The target is a PUA domain-containing protein from Thermoplasmata, and the sequence used here may represent a single domain of it: MFKKLKEDDLICRFVIDGNDNKIGESIALDGDILIVKSKNKFLGIPLKHVEDVGKALKVKGLINYDKAEEMGKEWYRRNGGLQVGDSG

Its binding site runs from an acidic helix, across a set of strands, to a second helix and the loop beyond. A 90-residue minibinder covers this surface mainly with its third and fourth helices, starting from this sequence: SREAAEEAEIRSEQKGFSEGEIRFVEEAAAFFHRKYPALTEFRVRLIVFRLYAWYVLELGASREEYLRIADEFLSVMGTVAAHRARLAAQ

Predicted starting complex, target first:
């Protein structure tokens, strides 16, 4: 059975690195960028580096965490997630 | 059908759950869907079952800790969904 990648198959999935270490959980898809919630921050990871290995989503190759965090912060900011005072 | 596929996916996420665990998580799903109405019922259910399996069944968190984790996760998703719904209505 061929499984097609779609948003519901990619959210709330465990995300691991190439050494099977846990990174976090996927929370959204922004175009071709997977957004991963990792503790108190968000990481943006290009989908082309992501493989669904069944039990988890695996990031192939080395992760540039500085870039991933910048993309995750930009995504959150862009999607109404700023923690500035509520102006309504 | 779409509804049948969604229910089948929820059932797959319930693998290994007792009837009491399913009832608890379904009650949590109903609560969170009321709290975050911009999210669909299916998406809330999918998330709460996945998080329960992970945090409670595999990692041993208490149900209270699980509810805090689920609320944090769904709060982010609900914020994004509400934001997008407001933009689509403009």
């Amino acid at each position: 059975m061929f499984k097609k990648l779609k948003e519901d198959d990619l959210i709330c999935r465990f995300v691991i690195d190439g050494n099977d270490n846990k990174i976090g959980e996927s929370i959204a898809l922004d175009g071709d960028i997977l957004i991963v919630k990792s503790k108190n921050k968000f990481l943006g990871i290009p989908l082309k580096h992501v493989e669904d290995v069944g039990k988890a989503l695996k990031v192939k190759g080395l992760i540039n965490y500085d870039k991933a965090e910048e993309m995750g912060k930009e995504w959150y900011r862009r999607n109404g997630g700023l923690q500035v005072g509520d102006s309504g | 059908s779409r509804e049948a596929a969604e229910e089948a996916e929820i059932r797959s996420e319930q693998k290994g759950f007792s009837e009491g665990e399913i009832r608890f998580v379904e009650e949590a799903a109903a609560f969170f869907h009321r709290k975050y109405p911009a999210l669909t019922e299916f998406r809330v259910r999918l998330i709460v079952f996945r998080l329960y399996a992970w945090y409670v069944l595999e990692l041993g968190a208490s149900r209270e800790e699980y509810l805090r984790i689920a609320d944090e996760f769904l709060s982010v998703m609900g914020t994004v969904a509400a934001h997008r719904a407001r933009l689509a209505a403009q």

The binder's third helix meets target Asp8 and the strand bearing Cys12 and Phe14, while its fourth lies over target Ile27, Lys37, Trp75 and Asn79. All structures and binding effects are computed, not measured. Each variant is compared with the reference, the best design so far, which is initially the starting sequence.

The first swap is leucine 46 to asparagine, in the binder's third helix, where the leucine only grazes target Asp8. If it were made, binding would probably be severely compromised. The variant has no reliable placement on the target. So slight a contact cannot explain this, though asparagine may support the helix less well than leucine.

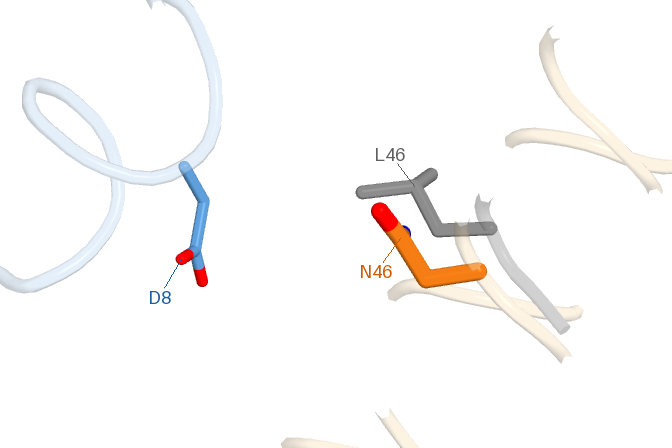
Leucine 46 to asparagine is shown beside target Asp8, with the old side chain gray, the new one orange and the target blue. Each close-up shows one of several predicted models, with close polar atoms joined by dashes; some don't hold up in repeat predictions, and the text doesn't count them.

In the fourth helix, binder Met77 rests against target Ile27. As a result of changing methionine 77 to tyrosine, predicted affinity is reduced. The tyrosine lies against target Ile11 instead, and binder Leu46 settles onto target Asp8. The rigid ring probably fits the space beside Ile27 less well than flexible methionine.

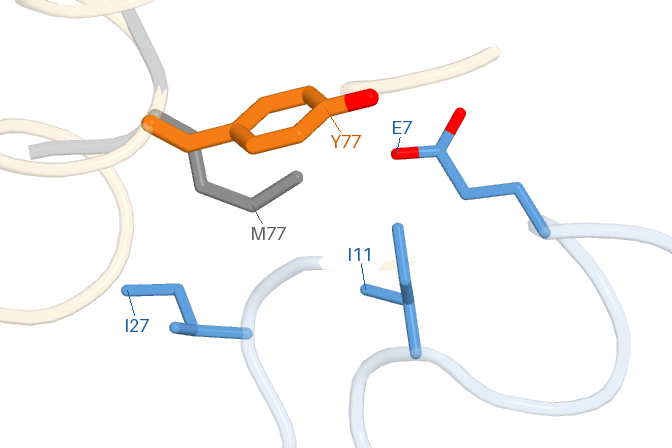
Methionine 77 to tyrosine is shown with target Glu7, Ile11 and Ile27.

Binder Arg50, in the third helix, hydrogen-bonds to the backbone of target Asp8 and Ile11 and leans on Cys12. Scoring arginine 50 to phenylalanine suggests much poorer binding. No dependable complex emerges, plausibly because a phenyl ring cannot donate the hydrogen bonds that anchor arginine to the target's main chain.

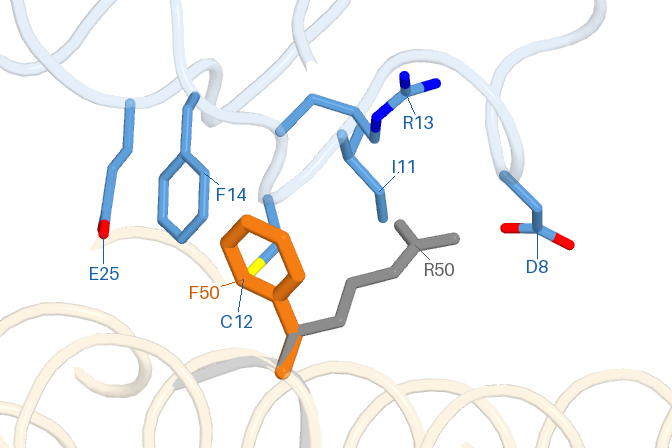
Arginine 50 to phenylalanine is overlaid on the reference pose, near target Asp8, Ile11 and Cys12.

Toward the end of the fourth helix, binder His83 hydrogen-bonds to the backbone of target Arg78 and contacts Asn79 and Gly80. Changing histidine 83 to serine would probably weaken binding. Serine merely brushes Asn79 and, although polar, appears too short to replace the ring.

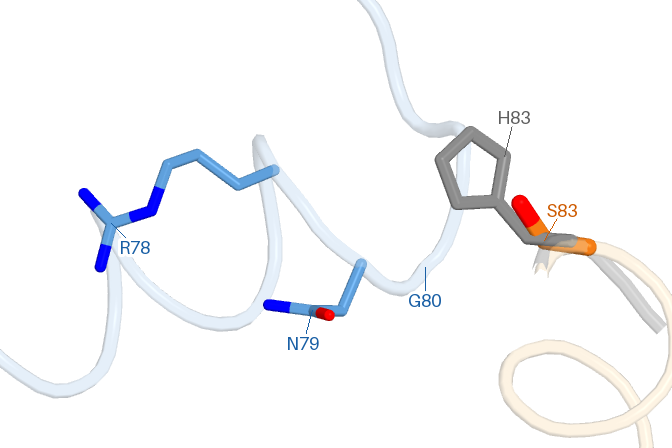
Histidine 83 to serine is shown with target Arg78, Asn79 and Gly80.

Binder Glu72, earlier in that helix, lies along target Lys37 and forms a salt bridge with it. With the swap of glutamate 72 to tyrosine, much of the predicted affinity is lost. The binder's position becomes uncertain, which suggests that the charge pair helps to locate the fourth helix on the strands.

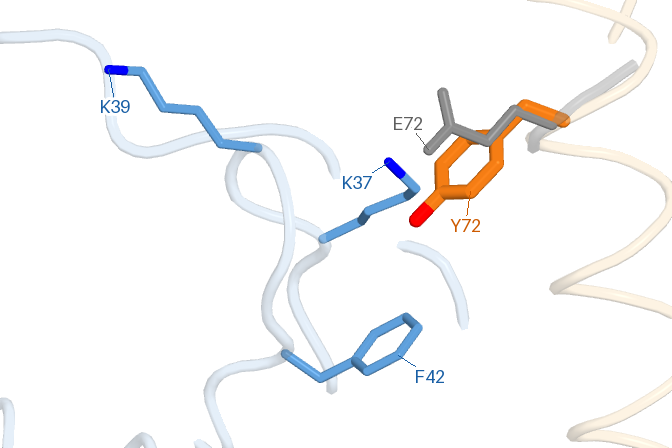
Glutamate 72 to tyrosine is overlaid on the reference pose, near target Lys37, Lys39 and Phe42.

Binder Thr79, also in the fourth helix, sits against Gly80 in the target's loop. Evaluating threonine 79 to isoleucine suggests poorer binding. Isoleucine only skims target Tyr76, Asn79, Gly80 and Gly81, although binder Tyr55 gains a hydrogen bond to target Lys22. The loop's exposed backbone may suit a smaller, more polar neighbor.

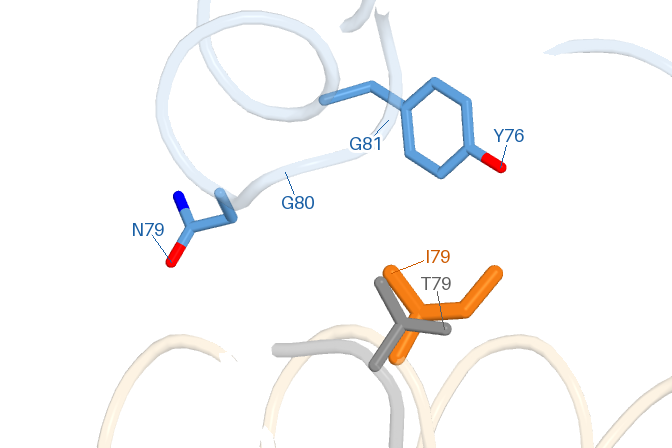
Threonine 79 to isoleucine is shown with target Tyr76, Asn79, Gly80 and Gly81.

Histidine 83 to leucine revisits the binder residue that engages target Arg78, Asn79 and Gly80. If this swap were made, binding would probably suffer greatly. The variant cannot be placed with confidence. Together with the serine result, this implies that the position needs both reach and hydrogen bonding.

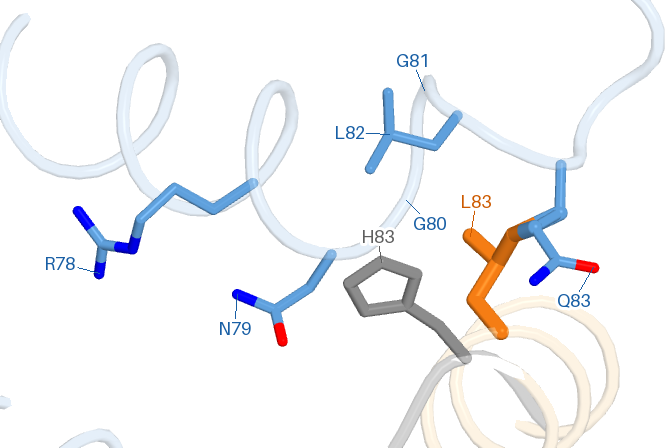
Histidine 83 to leucine is shown beside the target segment from Arg78 to Gln83.

The adjacent binder residue, Arg84, hydrogen-bonds to target Asn79. On changing arginine 84 to lysine, predicted affinity is essentially neither gained nor lost, and the starting design remains the reference. Lysine makes only glancing contact with Asn79, so this hydrogen bond seems dispensable when a long, polar side chain remains.

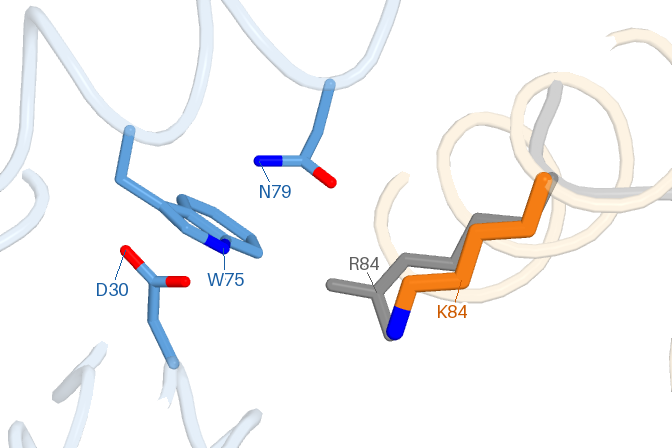
Arginine 84 to lysine is shown with target Asp30, Trp75 and Asn79.

In the third helix, binder Ile47 presses on target Cys12. Scoring isoleucine 47 to valine suggests much better binding, and this variant becomes the reference. Valine keeps the Cys12 contact, while binder Tyr55 gains a hydrogen bond to target Lys22. A side chain shorter by one carbon may let the helix seat more comfortably, though the contacts do not fully explain so large an effect.

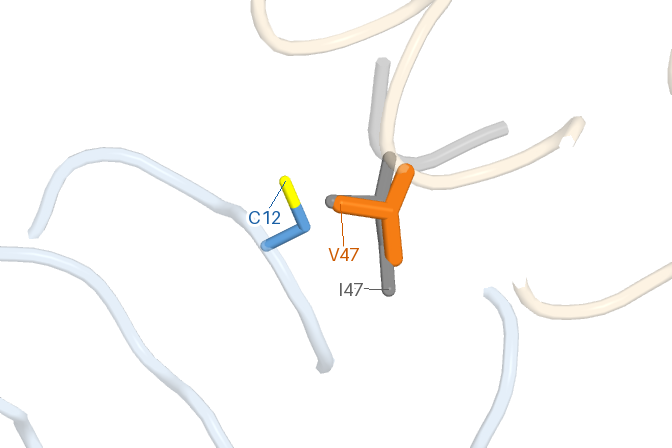
Isoleucine 47 to valine is shown against target Cys12.

In this reference, Phe73 of the binder's fourth helix spans target Cys12, Glu25 and Ile27. Changing phenylalanine 73 to valine would probably impair binding severely. Valine makes no lasting contact with the target, and binder Val76 loses its hold on Ile27. The smaller side chain likely leaves a gap at the center of the interface.

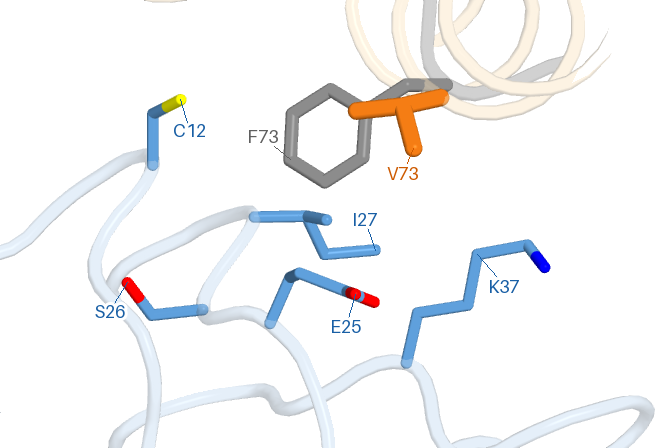
Phenylalanine 73 to valine is shown with target Cys12, Glu25 and Ile27.

Two turns along, binder Val80 nestles against target Trp75 and Asn79. As a result of changing valine 80 to serine, computed affinity falls sharply. No convincing bound arrangement remains, presumably because serine lacks the nonpolar surface needed to cover the tryptophan ring.

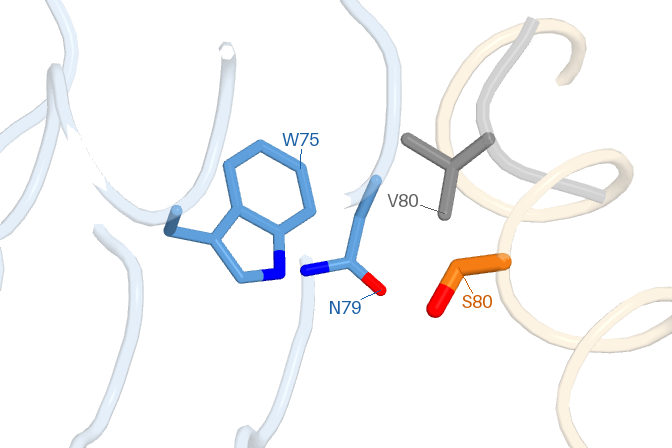
Valine 80 to serine is shown with target Trp75 and Asn79.

Arginine 84 to isoleucine again replaces the binder side chain that hydrogen-bonds to target Asn79. The calculation points to far poorer binding and leaves the variant's placement unresolved. Because lysine is tolerated without that bond, the likelier cause is a branched, nonpolar group at a polar edge of the interface.

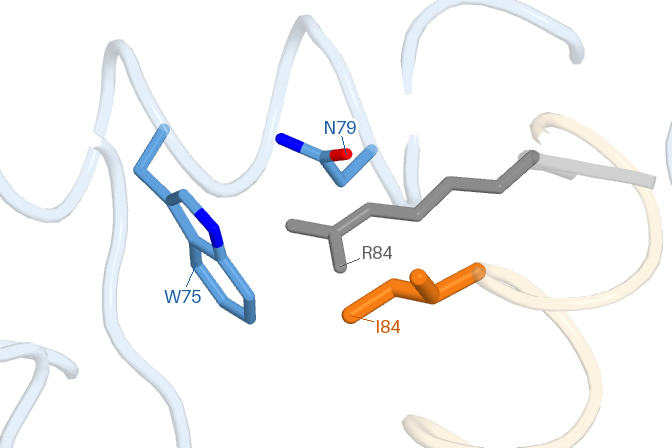
Arginine 84 to isoleucine is shown with target Trp75 and Asn79.

Phenylalanine 73 to aspartate exchanges the binder ring that covers target Cys12, Glu25 and Ile27. If it were made, binding would probably be much weaker. Aspartate forms a salt bridge with target Lys37 but sits near the similarly charged Glu25, while binder Phe42 gains contact with target Asp8. Lost packing, as with valine, and added repulsion probably outweigh the new charge pair.

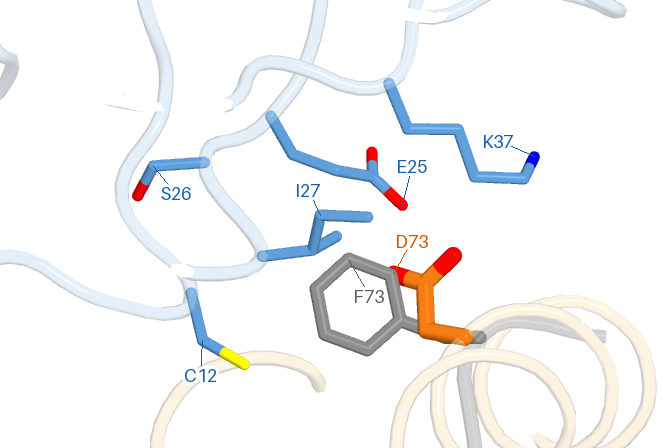
Phenylalanine 73 to aspartate is shown with target Cys12, Glu25, Ile27 and Lys37.

In the binder's first helix, Glu9 lies close to another negative charge, target Asp9. Through the swap of glutamate 9 to methionine, predicted affinity is gained, and Met9 joins Val47 in the reference. Both the methionine and binder Phe42 now rest on target Asp8. The benefit plausibly combines relief of repulsion with added packing against the acidic helix.

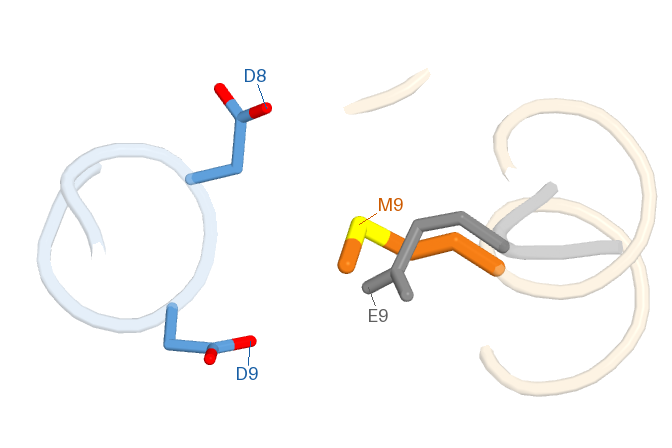
Glutamate 9 to methionine is shown with target Asp8 and Asp9.

Binder Arg84 still hydrogen-bonds to target Asn79 in the updated reference. Scoring arginine 84 to glutamine suggests roughly unchanged binding, so arginine stays. Glutamine preserves the bond. Elsewhere, binder Arg43 gains a salt bridge to target Glu7, while binder Phe73 and Val76 lose contact with target Ser26 and Trp75, respectively. Polarity thus seems to matter more here than positive charge.

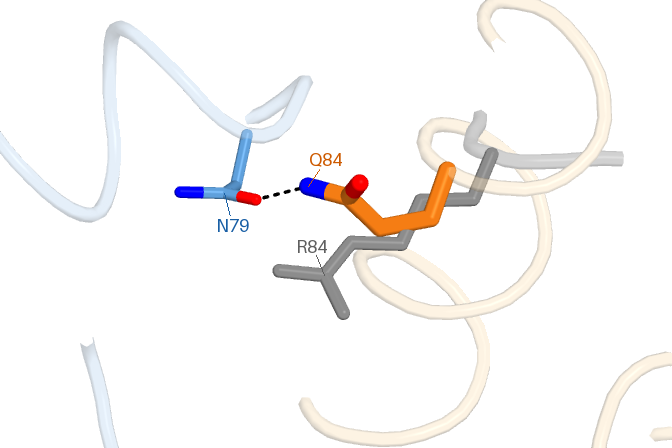
Arginine 84 to glutamine is shown beside target Asn79.

Valine 47 to asparagine alters a binder residue lying against target Cys12. This swap would probably compromise binding. Asparagine still touches Cys12, but binder Arg43 and Leu46 no longer pack against target Ile11 and Asp8, respectively. A polar amide may match the cysteine less well than compact, nonpolar valine and unsettle the neighboring turn.

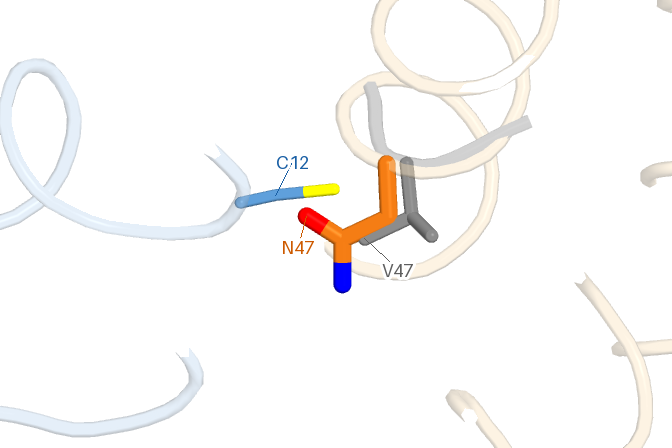
Valine 47 to asparagine is shown against target Cys12.

Binder Trp54, in the third helix, contacts target Phe14 and Lys55 in the current reference. As a result of changing tryptophan 54 to methionine, predicted affinity rises, and the swap is kept. Methionine lies along target Cys12, Arg13 and Phe14, perhaps following the strand more closely than a rigid ring can. Binder Arg43 also gains a salt bridge to target Glu7, although binder Arg2 approaches the like charge of target Lys4.

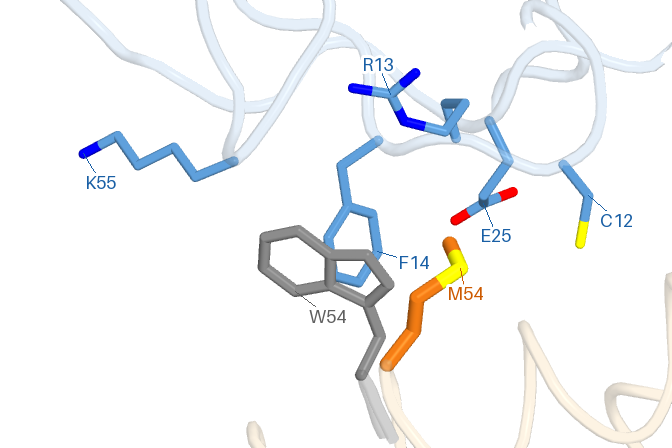
Tryptophan 54 to methionine is shown with target Cys12, Arg13, Phe14 and Lys55.

The best design overall combines isoleucine 47 to valine, glutamate 9 to methionine and tryptophan 54 to methionine. It has a confidently modelled interface and is predicted to bind far better than the start. Its sequence is: SREAAEEAMIRSEQKGFSEGEIRFVEEAAAFFHRKYPALTEFRVRLVVFRLYAMYVLELGASREEYLRIADEFLSVMGTVAAHRARLAAQ

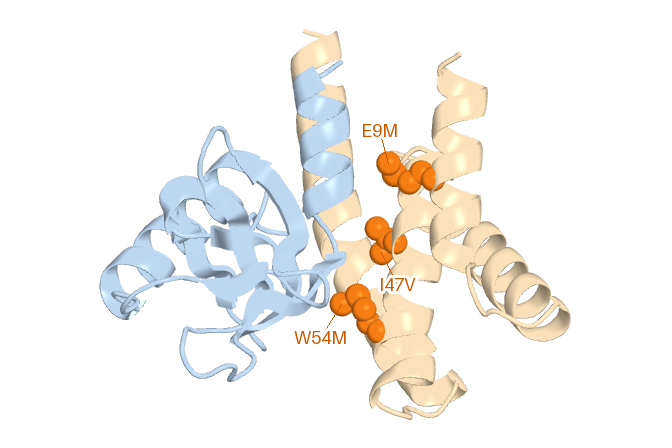
The final complex is shown with the target pale blue, the binder pale orange and the side chains that differ from the start as orange spheres.

For this target, the predictions favor a closely fitted nonpolar center over Cys12, Phe14 and Ile27. The binder supplies it with compact valine at 47, flexible methionines at 54 and 77, and an aromatic ring at 73, while Val76 and Val80 extend the packing to target Trp75. Around that center, the favored polar anchors are binder Arg50 and His83, which bond to the target's backbone, and Glu72, which pairs with target Lys37. At the binder's edges, position 9 does better with methionine than with an acid, Leu46 and Thr79 are best retained, and position 84 accepts arginine, lysine or glutamine. The predictions disfavor negative charge beside target Asp9 or Glu25, polar replacements for the nonpolar contacts, and hydrophobic replacements for the polar anchors or Arg84.